The target, an Arm DNA-binding domain-containing protein from Neisseria: MKLNERQIKNAIPSEKPFKLNDGKGLYLYINRNGGKLWRFDFSYNGKRKTLSIGKYPTVSLVEARQAAENARCLLVSPPYFYTTICI

The starting binder, a nanobody: QVQLQESGGGLVQAGGSLRLSCAVSGSGSHPIKIDWYRQAPGKQRELVASLLLNVIIRYADSVKGRFTITRDNAKNTVYLQMNSLKPEDTAVYYCHADAVDLYADDYEKDYWGQGTQVTVSS

Backbone model:
């Protein structure tokens, strides 16, 4: 895993939004206003999709990582079963 | 397709408690977010609580500290525990799901239950 709390706390907004990657599709999106938004990018059938997880610090790094793990597992699971195998 | 069935509504005196249930079933779609909404007569439907990816929980300010959303993964059921109920909590409560259909074209789908009435008397 790539991010730590110091990197997140020290992230300063710039004129253009940017992202800080944590790996495996999870990143922190820093908007121009200084908002810090957890997002998860994935691909399905050749199409890119983004899931919004929530705002830092309301959603912690640990919680964002768990949410991303759950998303990866659910999104690759067979669609014939809505199951709890990932949790 | 996702099916949502609410239960547990009823009449309760102020200060009392109720637990609502939302049974989630179906196939072909992956529910990623389960929410509770409510709608009082003459008012707009409002978000009460949400559970995203089984880990991220949000509450409306009006219910924080009184309501708790939880999930029983074995039963595929999401609960809303409502404590310290007030007359202003009177509403039809709806279960809602956001889901991703991994076999359809790139679009998200949302699903609604039929609702369950909660009435809080003075």
């Amino acid at each position: 895993m790539k991010l730590n709390e110091r990197q997140i706390k020290n992230a300063i907004p710039s004129e253009k939004p940017f992202k800080l990657n944590d790996g495996k599709g999870l990143y922190l999106y820093i908007n121009r206003n200084g908002g810090k938004l957890w997002r998860f990018d994935f691909s399905y059938n050749g199409k890119r999709k983004t899931l919004s997880i929530g705002k830092y610090p309301t959603v912690s790094l640990v919680e964002a990582r768990q949410a991303a793990e759950n998303a990866r597992c659910l999104l690759v699971s067979p669609p014939y079963f809505y199951t709890t195998i990932c949790i | 397709q996702v099916q949502l069935q609410e239960s547990g509504g009823g009449l309760v005196q102020a200060g009392g408690s109720l637990r609502l249930s939302c049974a989630v079933s179906g196939s072909g779609s992956h529910p990623i977010k389960i929410d509770w909404y409510r709608q009082a007569p003459g008012k707009q439907r409002e978000l009460v609580a949400s559970l995203l990816l089984n880990v991220i929980i949000r509450y409306a300010d009006s219910v924080k500290g009184r309501f708790t959303i939880t999930r029983d993964n074995a039963k595929n059921t999401v609960y809303l525990q409502m404590n310290s109920l007030k007359p202003e909590d009177t509403a039809v409560y709806y279960c809602h799901a956001d889901a991703v259909d991994l076999y359809a074209d790139d679009y998200e789908k949302d699903y609604w239950g039929q609702g369950t009435q909660v009435t809080v008397s003075s």

The site spans a target helix bearing Ala67, Asn70, Ala71 and Leu74, and neighbouring strands bearing Tyr44, Leu51 and Ile53. The nanobody's CDR2 lies against the helix, with CDR1 and CDR3 alongside. Numbering is sequential along each chain, not by an antibody scheme. All structures and effects on binding here are computed, not measured. Each mutant is compared with the incumbent, the best design so far.

Is the L53I, V55A mutant predicted to improve on the starting design? No, it is a large step backward. In CDR2, Leu53 covers target Ala67 and Ala71, and Val55 meets target Gln66 and Ala67. Altered branching and a shorter side chain may loosen this fit, but the mutant cannot be placed reliably.

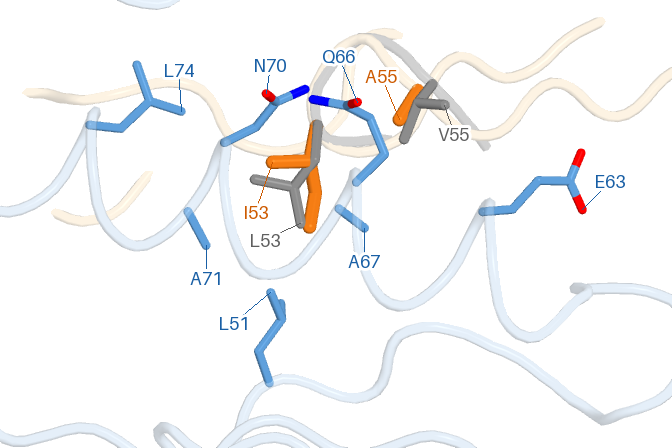
L53I and V55A near target Ala67, Asn70 and Ala71, with old side chains gray, new ones orange and target residues blue. In every panel, a dashed line is a polar contact in that particular model; the text counts only contacts that most of the models share.

What's the verdict on P31F with V55Q? Unfavourable, with weaker predicted binding. CDR1's Pro31 rests on target Tyr82. Replacing it may relax the loop, while glutamine brings polarity beside target Ala67. The mutant's position is too uncertain to tell.

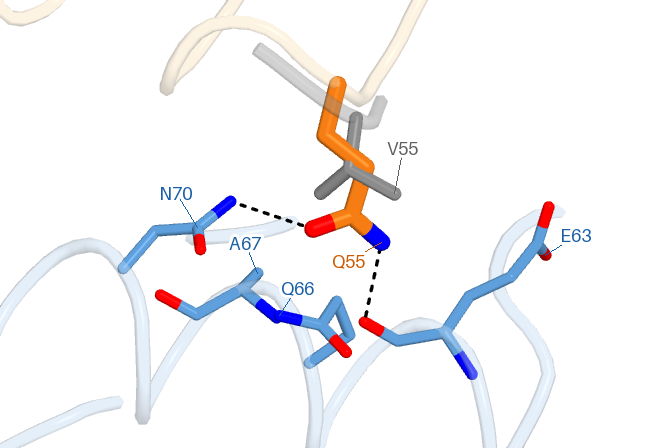
V55Q near target Gln66 and Ala67.

Is L52F with V55Y modelled as a better, worse or equivalent binder? Much worse. CDR2's Leu52 meets target Ile53. Aromatic rings there and at binder position 55 could crowd the site, though no dependable pose emerges.

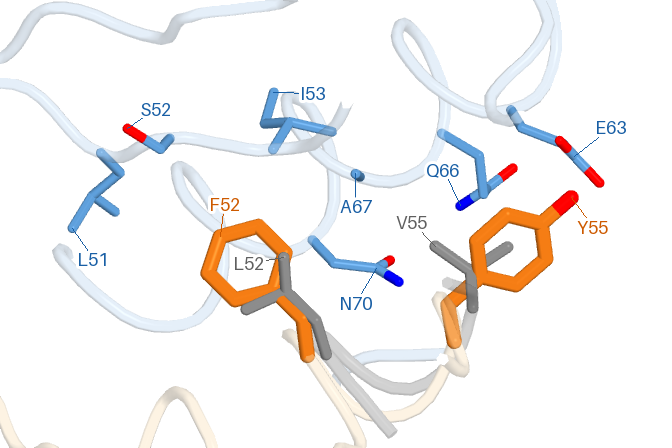
V55Y and L52F near target Ile53, Gln66 and Ala67.

How does G28M with L52E change predicted affinity? It probably lowers it sharply. CDR1's Gly28 makes a backbone hydrogen bond to target Pro79, which a less flexible residue might disturb. Glutamate would put charge against the target's nonpolar Ile53. The binding geometry is unresolved.

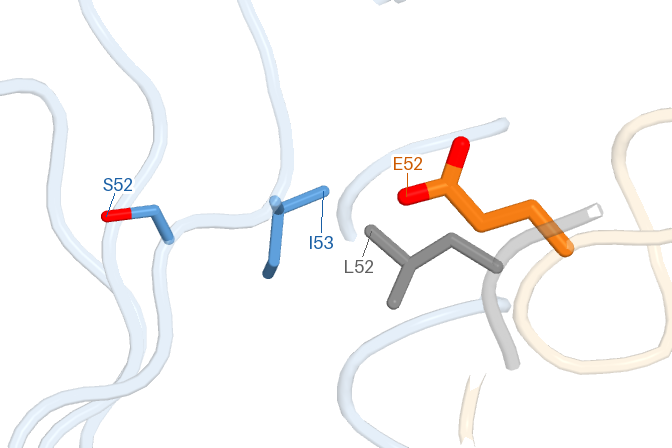
L52E near target Ser52 and Ile53.

Are G26E, L53F and N54I together predicted to beat the incumbent? No, they fall behind, without a trustworthy pose. Binder Gly26 has no consistent contact and Asn54 only grazes target Asn70, so suspicion falls on the ring replacing the well-seated Leu53.

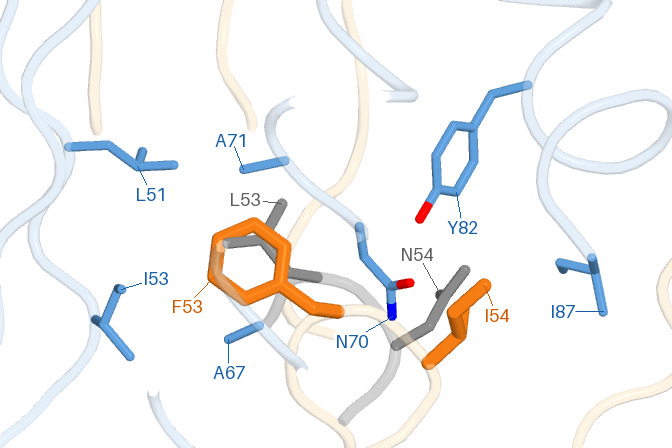
L53F and N54I near target Ala67, Asn70 and Ala71.

What's the verdict on D98F, Y107W and D110H? Favourable: predicted binding improves, and this becomes the incumbent. None of these CDR3 positions held a steady contact before. Trp107 now lies against target Phe42, Lys49, Thr50 and Leu51, while the other two still make none. Its broad indole ring, suited to covering nonpolar strand surface, is the likeliest contributor.

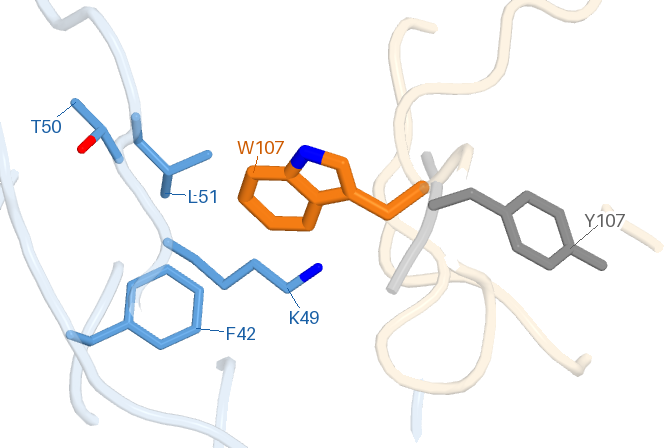
Y107W near target Phe42, Lys49, Thr50 and Leu51.

Do S29G, I32L and L102Y make a better, worse or equivalent binder? Worse, by prediction. In CDR1, Gly29 brushes more of the target's loop and Leu32 adds target Leu74. In CDR3, Tyr102 gains hydrogen bonds to target Tyr44 and Leu75 but gives up target Phe42. Binder Tyr103 also loses target Tyr44, and Asp105 its salt bridge to target Lys47. These losses may outweigh the gains.

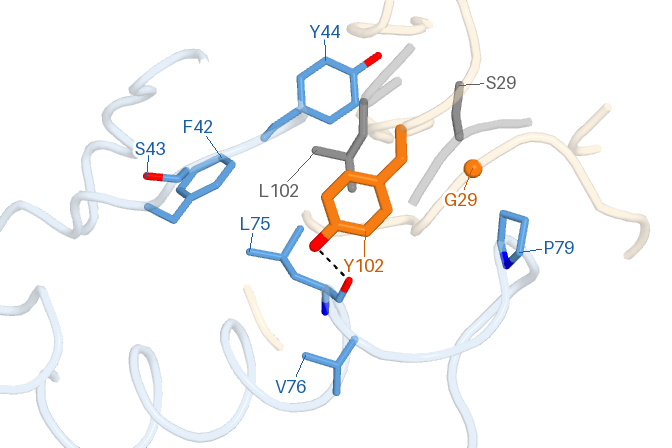
L102Y and S29G, with target Phe42, Tyr44, Leu75 and Pro79.

What do L53R and L102I do to expected affinity? They probably reduce it greatly. Arginine brings a long, charged chain to the target's helix alanines, and isoleucine may fit target Phe42, Tyr44 and Leu75 less well than leucine. No reliable placement tests either idea.

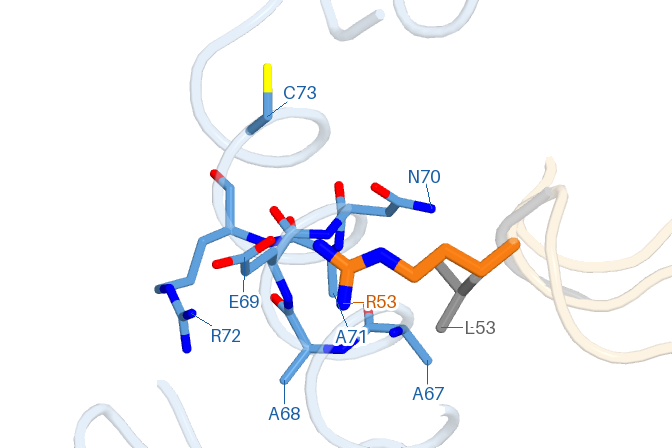
L53R, laid onto the earlier design's pose, near target Ala67, Asn70 and Ala71.

Is the G28A, L53E, I56Q mutant a predicted improvement? No, it falls far behind, with its pose in doubt. Binder Gly28 now only skims target Pro79, but Leu53 covers the helix and CDR2's Ile56 meets target Val59 and Glu63. Making both polar plausibly sacrifices hydrophobic contact.

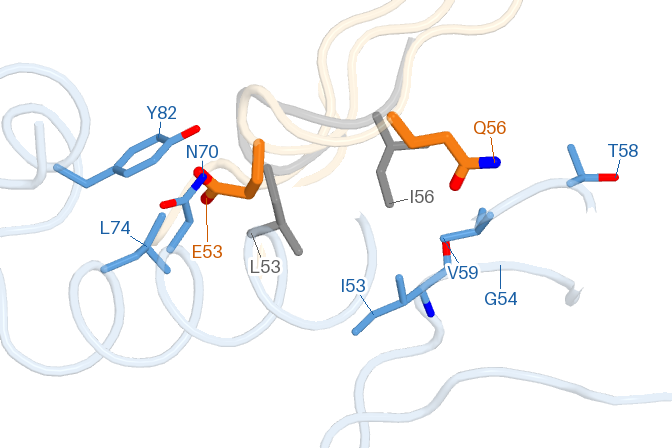
L53E and I56Q, laid onto the earlier design's pose, with target Val59 and Asn70.

How do Y103D and A104L fare? Favourably: modelled binding improves, and both are carried forward. In CDR3, Asp103 still hydrogen-bonds to target Tyr44, though the ring contact goes. Ala104 only brushed target Lys49, whereas Leu104 and Leu102 both make backbone hydrogen bonds to it, suggesting a better-seated loop. Binder His30 also gains target Leu75.

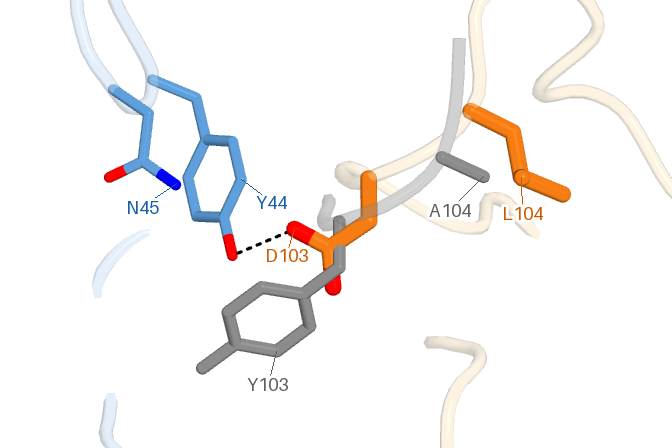
Y103D and A104L near target Tyr44 and Asn45.

Is R58G with L102I expected to bind better, worse or equally? Far worse, and it cannot be positioned with confidence. Glycine removes the CDR2 side chain lying against target Thr58, while isoleucine again reshapes the contact with target Phe42, Tyr44 and Leu75. Either could be responsible.

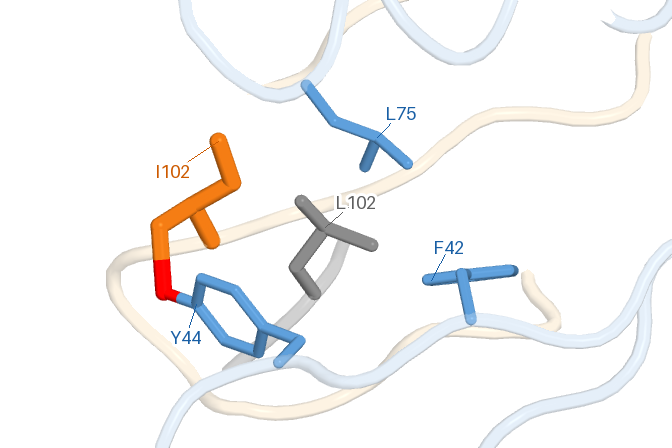
L102I near target Phe42, Tyr44 and Leu75.

How does S29D with L52M change predicted affinity? It probably raises it, giving a new incumbent. Asp29 loses serine's faint touch on target Tyr80, and Met52 keeps leucine's contact with target Ile53. Binder His30 gains target Leu74, and Ile32 gains target Leu75. Flexible methionine may let the loops settle closer, but the substituted residues' own contacts don't explain the gain.

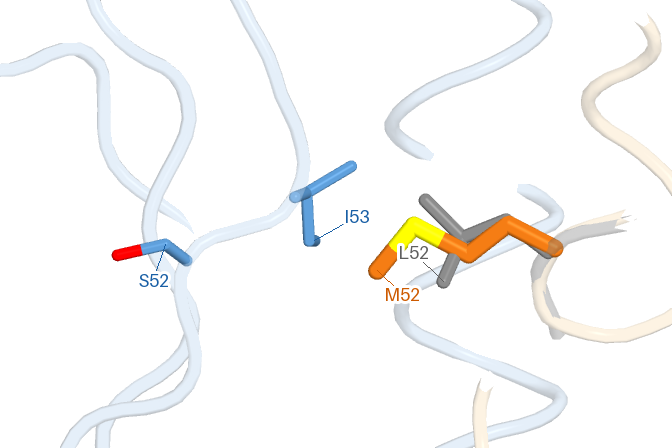
L52M near target Ser52 and Ile53.

Are L53V, R58V and D105T predicted to improve on the incumbent? No, they are a major setback. Val53 retains the helix contacts, but salt bridges vanish between binder Arg58 and target Glu63, and between binder Asp105 and target Lys47. The pose shifts and CDR1 loses its newest contacts. The missing charge pairs are a plausible cause.

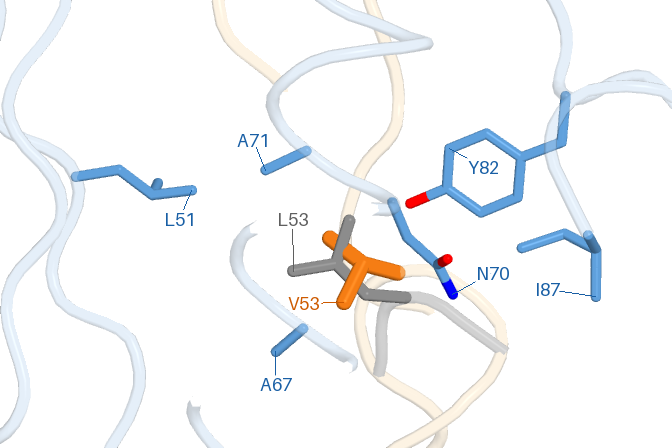
L53V near target Ala67, Asn70 and Ala71.

What's the verdict on P31L with I56H? Unfavourable, with much weaker predicted binding. Leu31 reaches target Tyr80 and Phe81, where proline only grazed target Leu74. His56 keeps target Val59 but trades Ala67 for Glu63. Although binder His30 gains hydrogen bonds, Ile32 loses target Leu75 and Leu53 loses packing against target Asn70, suggesting poorer seating on the helix.

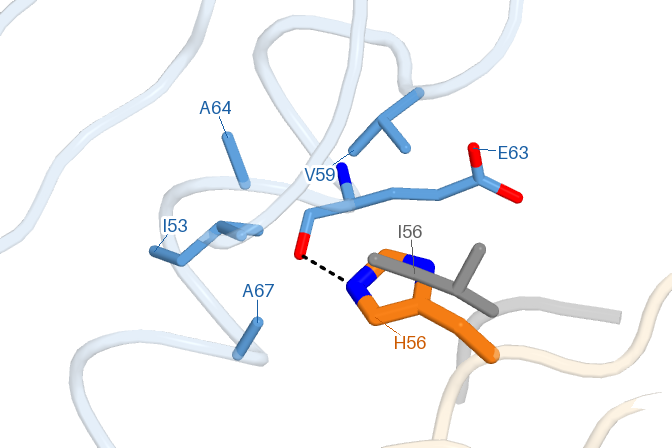
I56H near target Val59, Glu63 and Ala67.

Is I32A with R58Q modelled as better, worse or equivalent? Considerably worse, with no credible pose. Alanine is probably too short to span target Leu51 and Leu75 as Ile32 does, and neutral glutamine cannot form arginine's salt bridge to target Glu63.

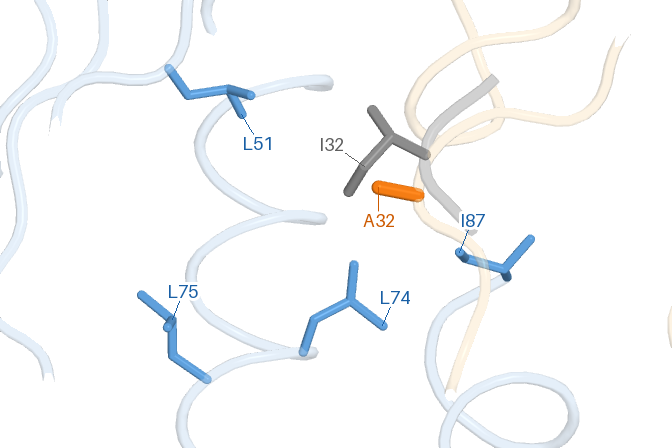
I32A near target Leu51 and Leu75.

What happens to expected affinity with V55W and D103I? It probably drops steeply. Tryptophan may be too bulky against target Gln66 and Ala67, and isoleucine's side chain cannot hydrogen-bond to target Tyr44. The mutant's orientation remains uncertain.

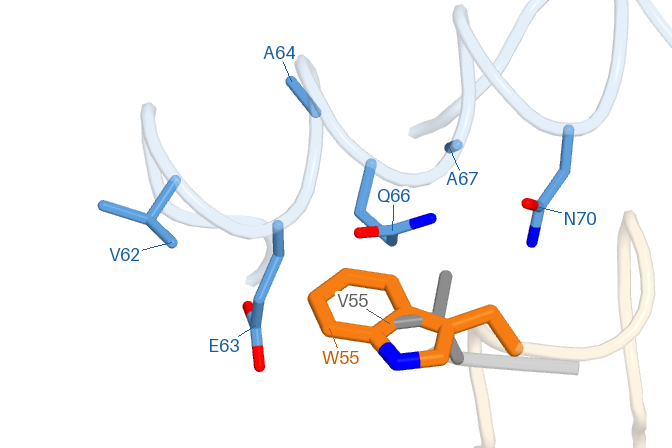
V55W near target Gln66 and Ala67.

Is the L53F, L102R, D105Y mutant predicted to advance on the incumbent? No, it is far poorer. It swaps both leucines, one for a ring and one for a charge, and removes the acidic partner of target Lys47. Without a convincing pose, the blame cannot be divided.

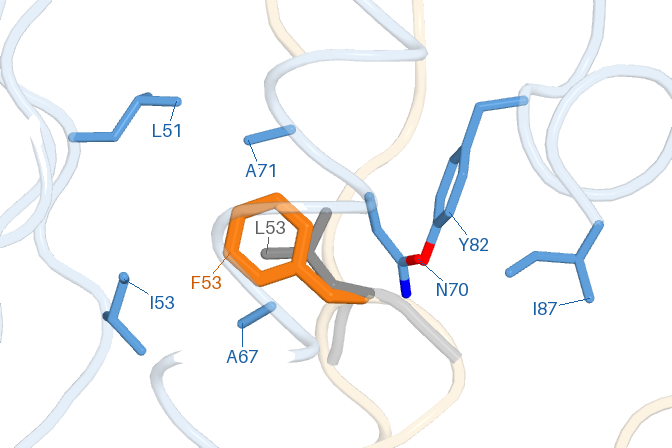
L53F near target Ala67, Asn70 and Ala71.

How do H30N and W107D fare? Unfavourably: predicted binding weakens greatly. Asn30 trades packing against target Leu74 and Leu75 for a hydrogen bond to Leu74's backbone and contact with target Tyr82. Asp107 holds none of tryptophan's strand contacts. The pose shifts and binder Leu102 loses its bond to target Lys49, consistent with the ring anchoring CDR3.

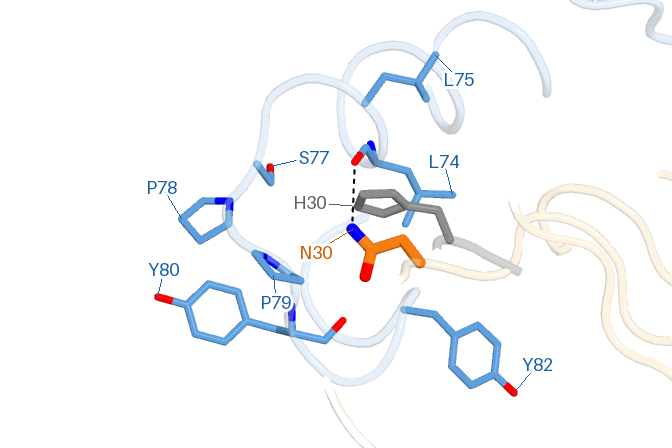
H30N near target Leu74, Leu75 and Tyr82.

Do P31I, L104A and W107F give a better, worse or equivalent binder? A worse one, by prediction. Ile31 reaches target Phe81, but Ala104 loses the backbone bond to target Lys49, and Phe107 keeps target Phe42 and Lys49 without Thr50. Binder Asp105's salt bridge also goes. Smaller side chains may support CDR3 less well.

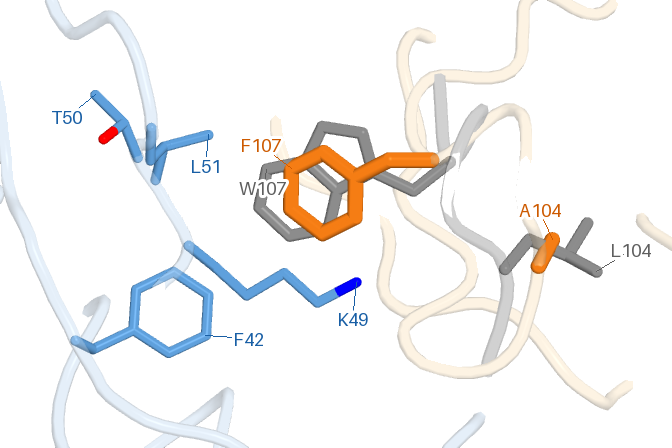
W107F and L104A near target Phe42, Lys49 and Thr50.

The best design carries S29D, L52M, D98F, Y103D, A104L, Y107W and D110H, and is predicted to bind far better than the start, with a confidently modelled interface: QVQLQESGGGLVQAGGSLRLSCAVSGSGDHPIKIDWYRQAPGKQRELVASLMLNVIIRYADSVKGRFTITRDNAKNTVYLQMNSLKPEDTAVYYCHAFAVDLDLDDWEKHYWGQGTQVTVSS

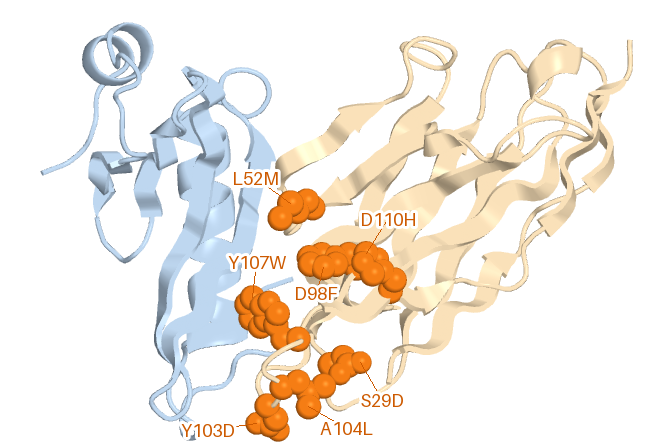
The whole final complex, target pale blue and binder pale orange, with side chains that differ from the start as orange spheres.

Because substitutions always come in groups, preferences at single positions are inferences. Along the target's helix, the predictions favor moderately sized nonpolar CDR2 side chains: Leu53 over target Ala67 and Ala71, with a backbone hydrogen bond to Asn70; Val55 against target Gln66 and Ala67; and Ile56 against target Val59. Binder Met52 suits target Ile53, while His30 and Ile32 cover target Leu51, Leu74 and Leu75.

On the strands, they favor binder Leu102 against target Phe42 and Tyr44, the large Trp107 across target Phe42, Lys49 and Thr50, and backbone bonds from Leu102 and Leu104 to target Lys49. Polar pairs complete the interface: binder Arg58 with target Glu63, Asp103 with target Tyr44, and Asp105 with target Lys47.

They disfavor aromatic bulk or charge in CDR2's nonpolar patch, shrinking Trp107, and removing either salt bridge. Even conservative replacements of Leu53, Val55 or Leu102 appear only in mutants predicted to bind worse.